# Reshaping an antibody Fv against a Bacillaceae PH domain-containing protein

The starting design is an antibody Fv modelled against a helical stretch and neighbouring loops of a PH domain-containing protein from Bacillaceae.

Target sequence, possibly a single domain: MNMFDSIKDTIENAGFGRKGIMKRYINTFSDNNLEKDEKLLGVAAPSDKPTKLLFVTDKKMCFYHMAASDQSNDLKVQNEEVTSCDVNSNNGLAELTITTTKGNITINKVPEQTADQIKDIIEKISQK

Starting design: VH: QVQLVQSGAEVKKPGASVKVSCKASGYTFTDYYMHWVRQAPGQGLEWMGRINPSNGKTKYAPRLQDRVTMTRDTSTSTVYMELSSLRSEDTAVYYCARDIGKVFYGMDVWGQGTTVTVSS VL: DVVMTQSPLSLPVTLGQPASISCKSSQSEDDEDLKLFLNWFQQRPGQSPRRLIYKGSNRASGVPDRFSGSGSGTDFTLKISRVEAEDVGVYYCMQGLYDPYTFGQGTRLEIK

Structure prediction before any mutation:
Amino acid sequence: MNMFDSIKDTIENAGFGRKGIMKRYINTFSDNNLEKDEKLLGVAAPSDKPTKLLFVTDKKMCFYHMAASDQSNDLKVQNEEVTSCDVNSNNGLAELTITTTKGNITINKVPEQTADQIKDIIEKISQK
Amino acid sequence: QVQLVQSGAEVKKPGASVKVSCKASGYTFTDYYMHWVRQAPGQGLEWMGRINPSNGKTKYAPRLQDRVTMTRDTSTSTVYMELSSLRSEDTAVYYCARDIGKVFYGMDVWGQGTTVTVSS
Amino acid sequence: DVVMTQSPLSLPVTLGQPASISCKSSQSEDDEDLKLFLNWFQQRPGQSPRRLIYKGSNRASGVPDRFSGSGSGTDFTLKISRVEAEDVGVYYCMQGLYDPYTFGQGTRLEIK
Repeated sequence: MNMFDSIKDTIENAGFGRKGIMKRYINTFSDNNLEKDEKLLGVAAPSDKPTKLLFVTDKKMCFYHMAASDQSNDLKVQNEEVTSCDVNSNNGLAELTITTTKGNITINKVPEQTADQIKDIIEKISQK
Repeated sequence: QVQLVQSGAEVKKPGASVKVSCKASGYTFTDYYMHWVRQAPGQGLEWMGRINPSNGKTKYAPRLQDRVTMTRDTSTSTVYMELSSLRSEDTAVYYCARDIGKVFYGMDVWGQGTTVTVSS
Repeated sequence: DVVMTQSPLSLPVTLGQPASISCKSSQSEDDEDLKLFLNWFQQRPGQSPRRLIYKGSNRASGVPDRFSGSGSGTDFTLKISRVEAEDVGVYYCMQGLYDPYTFGQGTRLEIK
């Protein structure tokens, strides 16, 4: 499993003129939300609206509004609370749906390759 | 209310080190990044780097990376900036400035500044 | 490093008249997010810098409404609608999107 491909791909797929802010969001998340030995395994964002991002770590999944000033719409679940992950692709873009005990995380217009990588990561985490 | 109070002026010889402190009050110290910015006499502002007080992680300006160290003490709500191998061009006023951690909107609260003079 | 270029560098103004300061980024025109991290600071003689504007156009708390910021892409402007004696000082733009953070050279505003 290439755990870092989705992070690189999400930065590259942010589009022309958006890579800087995508790197900023990912670095800010890592600086503020990762514990000492916790690893960031994957990142996914909508290709057209990178305002709410999925972060997958070896301990948790966070679906956060990185541009918002508050955290009222942020969702954090432990990896143990995830029950399934589905990818529905159309024309190279995908809807990624993660089912959890606290509700569903749905991200539209994710590049298909990134969505597949996130699904692979989640399936490996769920088996262990 | 929110205050950043810095240590006093310093006079140093070339080759020495200086350590400037910045004590924060009036807010939750670990919720906000702290930046250091310096200003040589008659010159503009130069960003030196930042520290996340919650975990001690730092990012330094590449031009200073080999000579600057930033640390914090959460028990006293104080950040420190140490600059080594001082040269005359390091003569400047050194400021600490608070930033909002989740979204970097720049430096909303500044310390009073600390004058460091490097002369032989 | 992103270079922020201010103009003019020296700005003599008659009391009560408007003032305008330009700040341009070396980043490309298509960087739509730079405004969100574009700040303006005022430094009065002998004082620490003070934040005036954040997110390109938002006034900081306690800043008079005669100060306004505008712009998009790579071109930003600070305006003072009616200059007062207390406005004397040096004005800096700063970008906080890319590391290292970078300031413009400063614009010295003086009363003539």

Numbering is sequential along each chain. Binder residues are marked VH or VL, and all others belong to the target.

VL Glu32 and VL Asp33 form salt bridges with Arg18, several VL side chains cover Ile21, and VL Asp99 pairs with Arg24. VH hydrogen-bonds to Asp31 and Asn32, while VH Lys102 reaches Asp74. All structures, and all gains, losses and ties described here, are computed rather than measured.

## 1. VH G101L and VH Y105D

Consider VH G101L with VH Y105D. Does the pair raise, lower or preserve binding?

Result: It raises predicted binding, and both substitutions are kept. VH Gly101 only grazes Thr28 and Asn32, whereas the leucine's backbone hydrogen-bonds to Asn32. VH position 105 has no steady contact before or after. Replacing a flexible glycine may steady the loop, but neither substitution is tested alone.

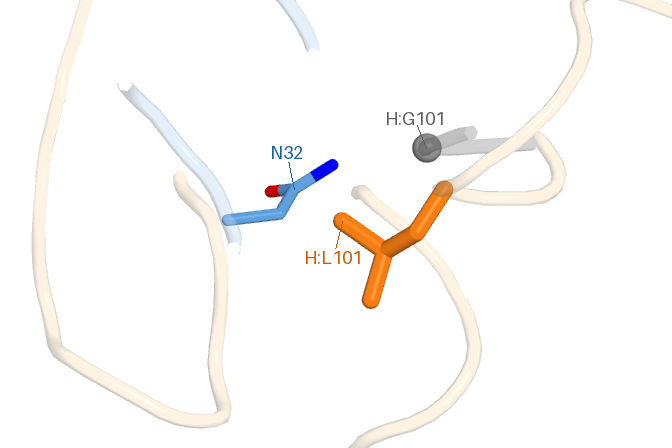
VH G101L beside target Asn32, with the old residue gray, the new one orange and the target blue. Only one of the repeated predictions is pictured each time, with dashes for its possible hydrogen bonds; the text goes by what most predictions agree on, which may be fewer bonds.

## 2. VH N52M

Would the VH N52M variant be preferred over the best design so far?

Result: No, it is predicted to bind far worse. VH Asn52 hydrogen-bonds to Asn32, and with methionine the binder has no reliable placement. Losing the polar amide is a plausible cause.

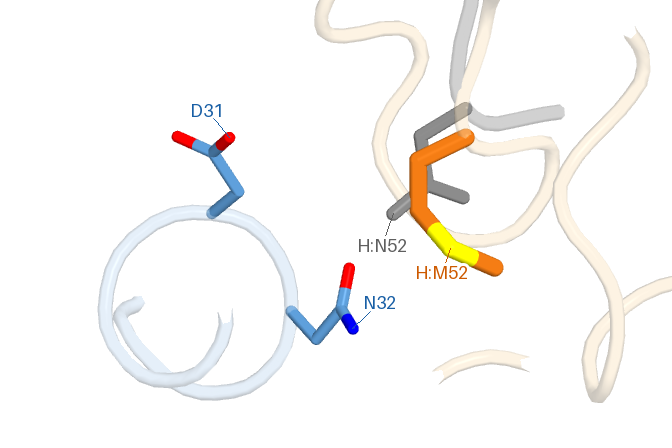
VH N52M with target Asp31 and Asn32.

## 3. VH Y33L and VL Y101Q

How would binding shift if the binder took on VH Y33L and VL Y101Q?

Result: It is expected to weaken sharply. VH Tyr33 lightly touches Thr28, Asp31 and Asn32, while VL Tyr101 hydrogen-bonds to Arg24. The variant's pose is uncertain, and the loss of either tyrosine could be responsible.

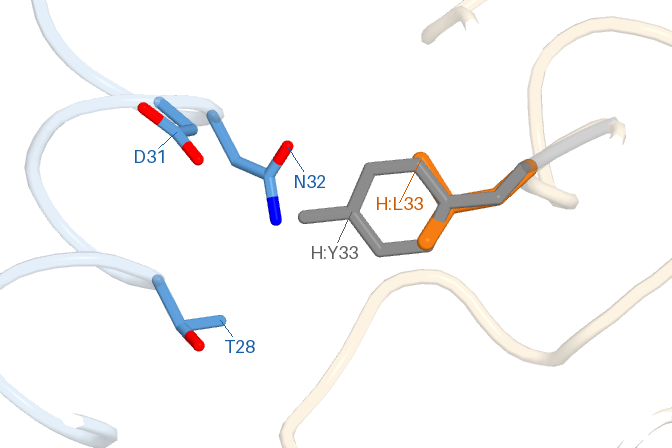
VH Y33L, laid onto the earlier design's pose, near target Thr28, Asp31 and Asn32.

## 4. VH I100H

How does VH I100H compare with the best design so far?

Result: It roughly matches it in predicted binding and is not kept. The isoleucine just brushes Ser69, and histidine finds no lasting partner, suggesting that little depends on this side chain here.

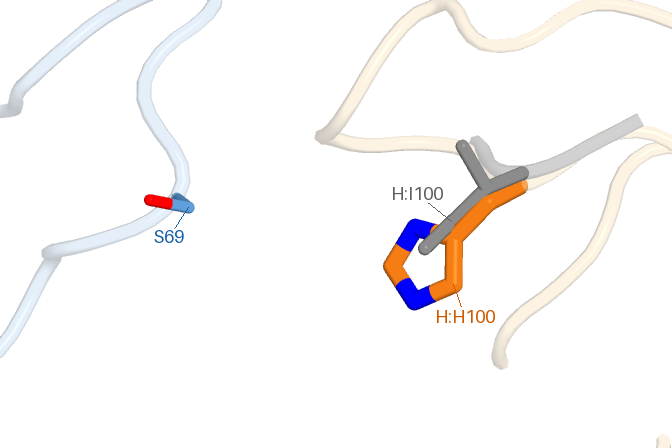
VH I100H near target Ser69.

## 5. VH K57E and VH V103Y

Would VH K57E with VH V103Y tighten or loosen the grip on the target?

Result: Loosen it greatly, by prediction. VH Lys57 hydrogen-bonds to the Ser30 backbone and rests against Asp31, while VH Val103 lies along Ala67, Ala68 and Ser69. No dependable pose emerges for the variant. Glutamate may repel Asp31, or tyrosine may crowd the target loop.

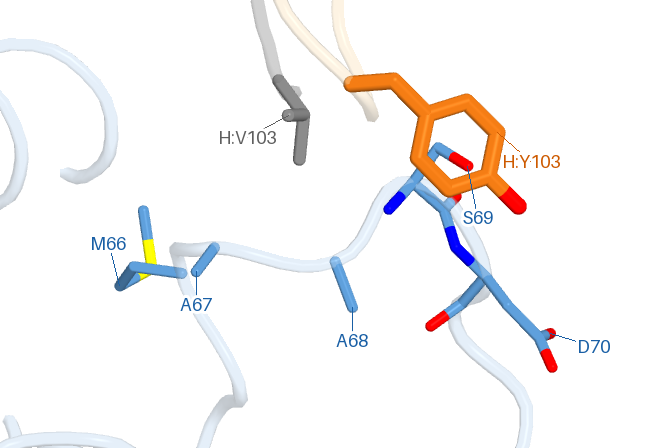
VH V103Y, laid onto the earlier design's pose, beside target Met66 through Asp70.

## 6. VH L101Q and VL E32S

Would a variant with VH L101Q and VL E32S bind less well than the best design so far?

Result: Yes, it is predicted to bind much less well. VH Leu101 bonds to Asn32 and VL Glu32 to Gly17, both through backbone atoms. Their side chains may help position those loops, but the variant's placement is too uncertain to tell.

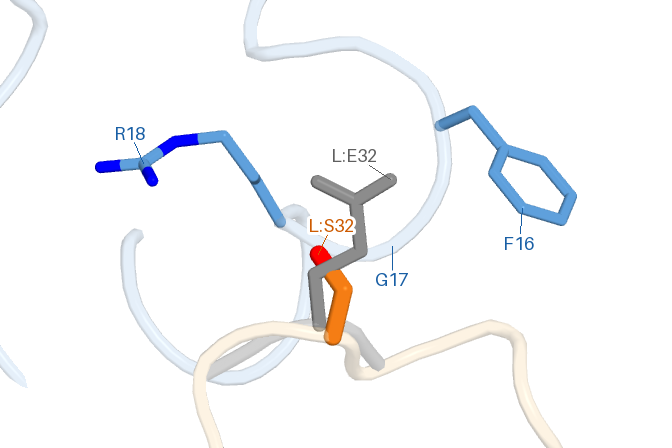
VL E32S with target Phe16, Gly17 and Arg18.

## 7. VH V103K and VL G96S

Consider VH V103K with VL G96S. Does binding rise, fall or hold?

Result: Predicted binding falls. Beforehand, VH Val103 meets Ala67 through Ser69, and the VL Gly96 backbone bonds to Arg24. The new contacts cannot be assigned with confidence. A long, charged lysine may suit the valine's site poorly, though this pair does not isolate it.

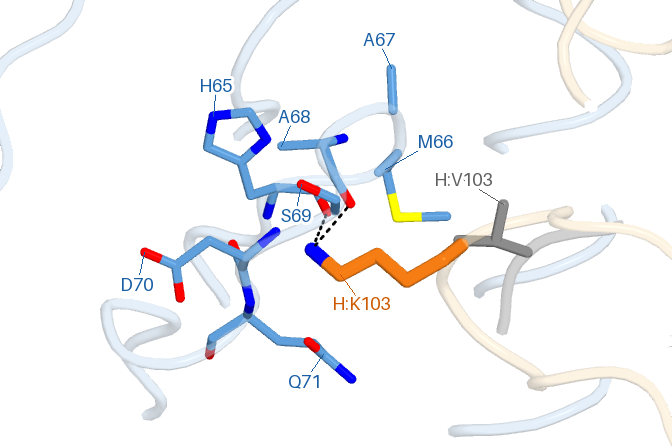
VH V103K beside target His65 through Gln71.

## 8. VH F104N

Would VH F104N be preferred for engaging the target?

Result: No, neither design is predicted to bind better, so phenylalanine stays. Its ring only skims Arg24, and asparagine similarly skims Arg24 and Thr28. VH Lys102 gains a bond to the Asp70 backbone without evident benefit. The ring appears dispensable.

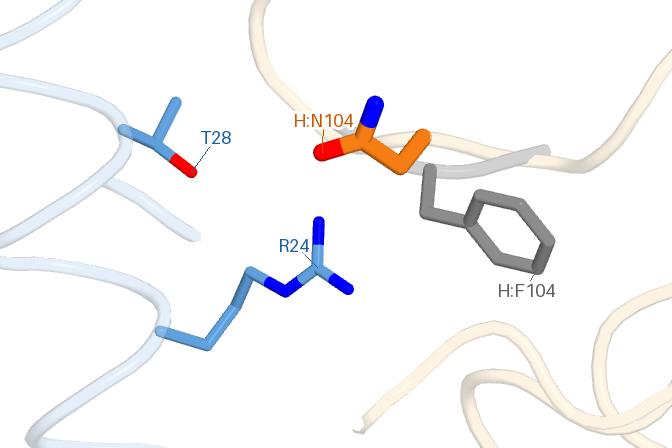
VH F104N near target Arg24 and Thr28.

## 9. VH F104S and VL G96S

How would binding shift with VH F104S and VL G96S?

Result: It is expected to strengthen, and both substitutions are carried forward. The local contacts persist: VH Ser104 grazes Arg24, and the VL Ser96 backbone bonds to it. Elsewhere, VH Val103 trades Ala67 through Ser69 for Tyr25, and VH Asp105 gains a hydrogen bond to Ser69. The benefit may come from the VH loop resettling.

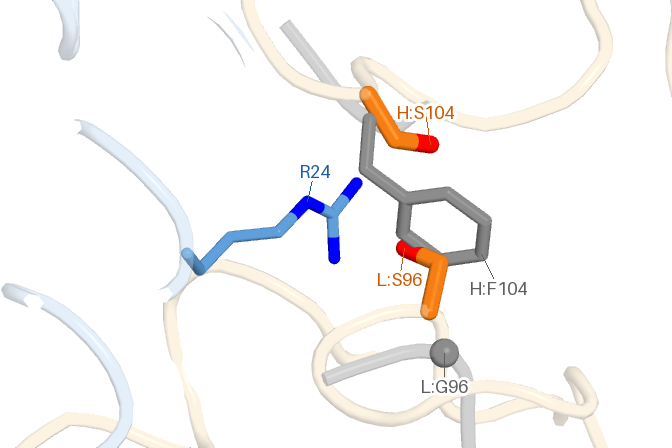
VL G96S and VH F104S around target Arg24.

## 10. VH V103L and VL Y98R

How does VH V103L with VL Y98R measure up to the best design so far?

Result: It is predicted to underperform. At VH position 103, leucine keeps valine's contact with Tyr25 but loses Met66. VL Tyr98 brushes Arg24, whereas arginine makes no consistent contact. A poorer leucine fit or added positive charge near Arg24 could contribute.

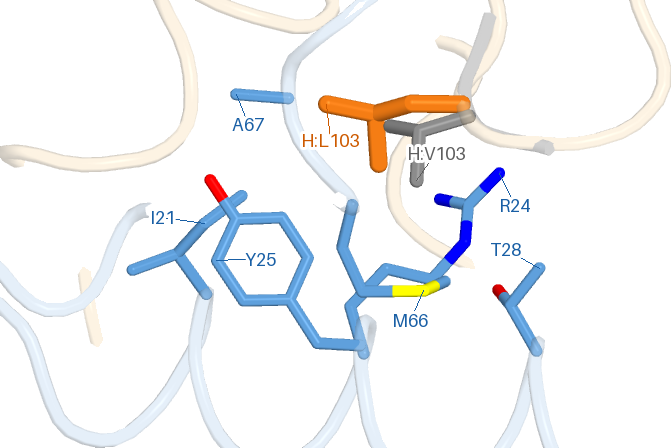
VH V103L among target Ile21, Arg24, Tyr25, Thr28, Met66 and Ala67.

## 11. VH V103P

Would VH V103P tighten or loosen the grip?

Result: Tighten it, as modelled, and the proline is kept. It retains valine's contacts with Tyr25 and Met66, adds packing against Arg24 and Thr28, and bonds to Arg24 through its backbone. Its compact ring probably holds the loop in a shape that suits the target helix.

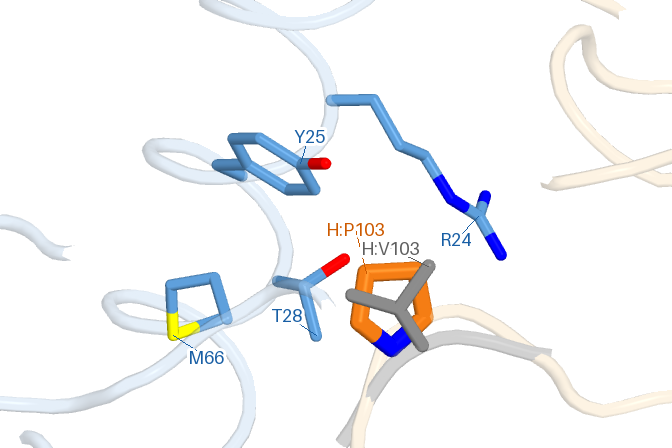
VH V103P with target Arg24, Tyr25, Thr28 and Met66.

## 12. VH K102Y

Would the VH K102Y variant bind less well than the best design so far?

Result: Yes, far less well by prediction. VH Lys102 forms a salt bridge with Asp74, bonds to the His65 and Asp70 backbones, and leans on Met66. The tyrosine variant finds no convincing pose, probably because a neutral ring cannot replace the charged amine among these oxygen atoms.

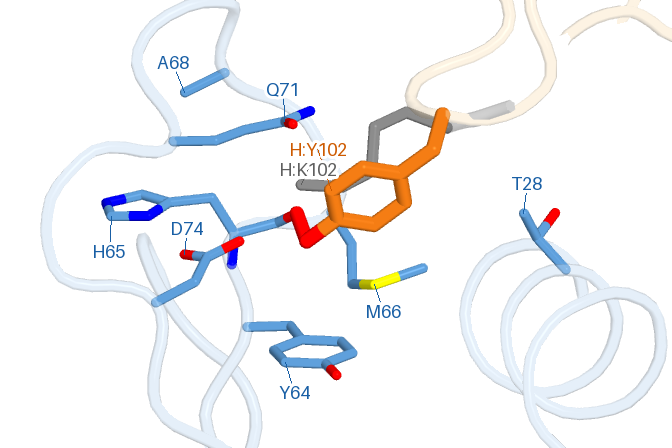
VH K102Y with target residues including His65, Met66 and Asp74.

## 13. VH K102M and VL D33Y

Consider VH K102M with VL D33Y. Does the pair raise, lower or preserve binding?

Result: It lowers predicted binding greatly. The pose shifts, and methionine exchanges the lysine's polar bonds for packing against Thr28, Phe55, Tyr64 and Met66. VL Tyr33 gives up aspartate's salt bridge to Arg18, but hydrogen-bonds to Arg18 and the Asp48 backbone and reaches Lys49 and Pro50. The added packing apparently cannot repay the lost interactions.

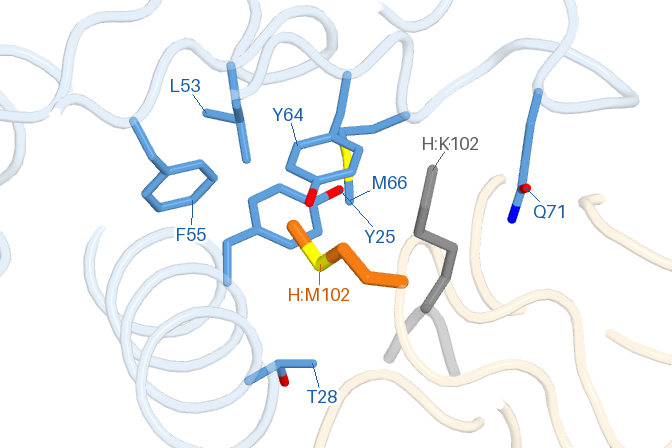
VH K102M with target residues including Thr28, Phe55, Tyr64 and Met66.

## 14. VL D33Y

Would VL D33Y alone be preferred over the best design so far?

Result: Yes, it is predicted to bind better and is kept. Aspartate pairs with Arg18 and touches Ile21, while tyrosine spreads across Arg18, Ile21, Pro50 and Thr51. VL Phe37 also gains Tyr25, although VH Pro103 loses its Arg24 hydrogen bond and Met66 contact. Broader packing seems to outweigh the salt bridge, which points to VH K102M as the previous variant's liability.

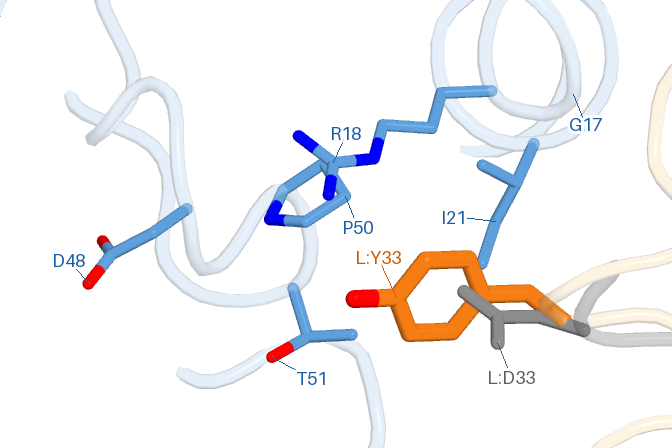
VL D33Y with target residues including Arg18, Ile21, Pro50 and Thr51.

## 15. VH K102F and VH D105Y

How would binding shift if the binder took on VH K102F and VH D105Y?

Result: It is expected to weaken severely. The pair removes the lysine that bonds to His65, Asp70 and Asp74, and the aspartate that bonds to Ser69. The resulting pose is unreliable. Earlier variants make the lysine's loss the likelier cause, though both may matter.

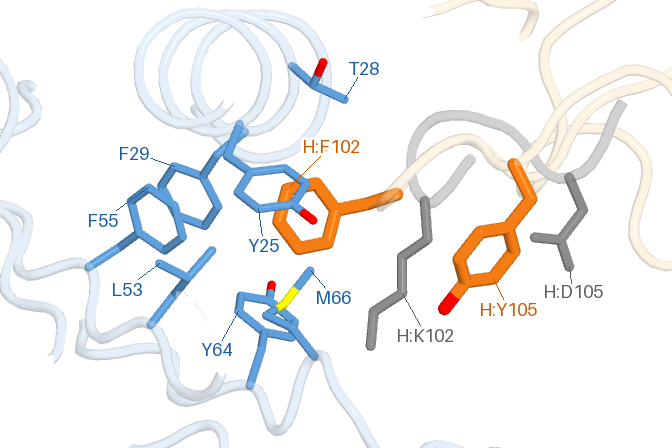
VH K102F and VH D105Y with target residues including Tyr25, Phe55, Tyr64 and Met66.

## 16. VL F37D

How does VL F37D fare against the best design so far?

Result: It is predicted to underperform by a wide margin. VL Phe37 lies against Ile21, Arg24 and Tyr25, whereas aspartate scarcely reaches Ile21. A short, charged group is probably poor cover for this largely nonpolar patch.

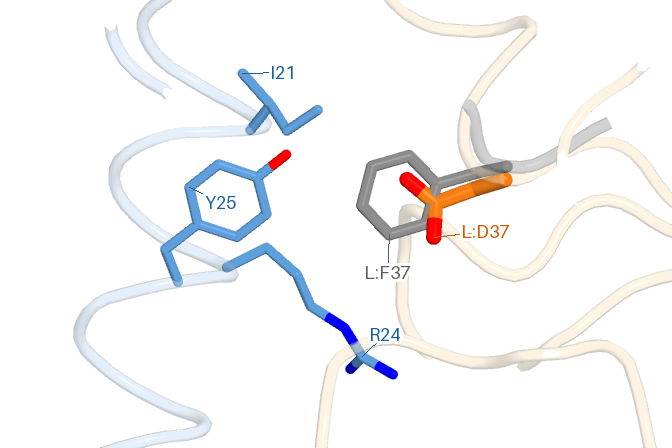
VL F37D facing target Ile21, Arg24 and Tyr25.

## 17. VL F37W

Would VL F37W tighten or loosen the grip?

Result: Loosen it greatly, as modelled. Tryptophan keeps phenylalanine's contact with Tyr25 but loses Ile21 and Arg24, and VL Tyr33 loses Pro50. Hydrogen bonds gained elsewhere do not compensate. The site seems to select for size and shape, so an aromatic ring alone is not enough.

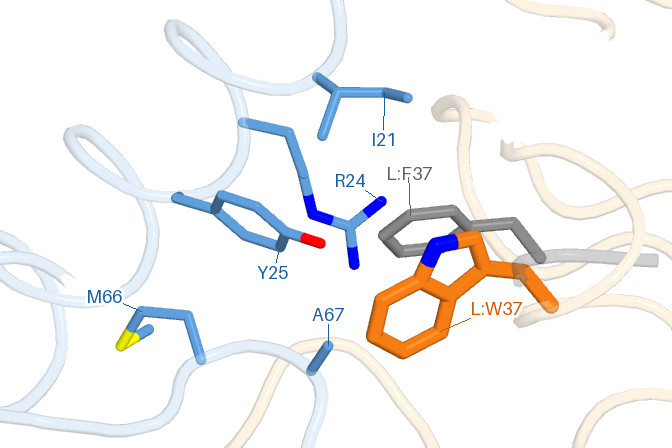
VL F37W with target Ile21, Arg24, Tyr25, Met66 and Ala67.

## Which design comes out best?

The best design is variant 14, which carries VH G101L, V103P, F104S and Y105D with VL D33Y and G96S. It is predicted to bind far better than the starting design, and its interface is modelled with confidence.

Final design: VH: QVQLVQSGAEVKKPGASVKVSCKASGYTFTDYYMHWVRQAPGQGLEWMGRINPSNGKTKYAPRLQDRVTMTRDTSTSTVYMELSSLRSEDTAVYYCARDILKPSDGMDVWGQGTTVTVSS VL: DVVMTQSPLSLPVTLGQPASISCKSSQSEDDEYLKLFLNWFQQRPGQSPRRLIYKGSNRASGVPDRFSGSGSGTDFTLKISRVEAEDVGVYYCMQSLYDPYTFGQGTRLEIK

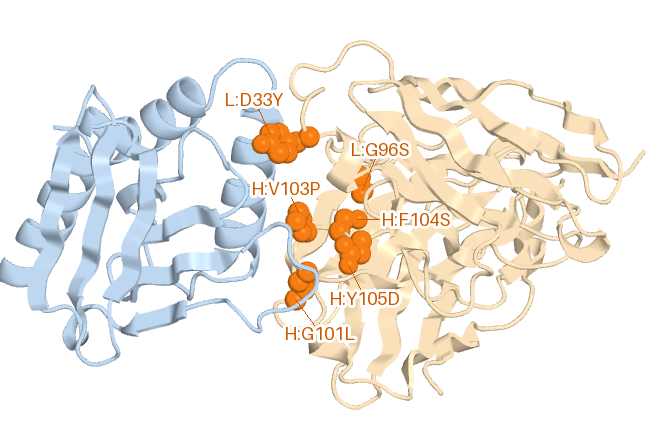
The final complex, with the target pale blue, the binder pale orange and side chains that differ from the start as orange spheres.

## What does this target want from a binder?

The predictions favor polar anchors around a closely fitted helix. The anchors are VH Lys102, whose amine meets Asp74 and nearby backbone, and VH Asn52, whose amide meets Asn32. VL Asp99 and VL Tyr101 engage Arg24, though neither is tested alone.

For packing, they favor phenylalanine at VL 37 over Ile21, Arg24 and Tyr25, compact proline at VH 103, and a broad tyrosine at VL 33 reaching Pro50 and Thr51. VH Leu101 with VH Asp105, and VH Ser104 with VL Ser96, are supported only as pairs.

They argue against aromatic or nonpolar replacements for VH Lys102, methionine at VH 52, and either an acid or a larger ring at VL 37. Bulkier residues at VH 103 also look unfavorable, although each appears only alongside another substitution.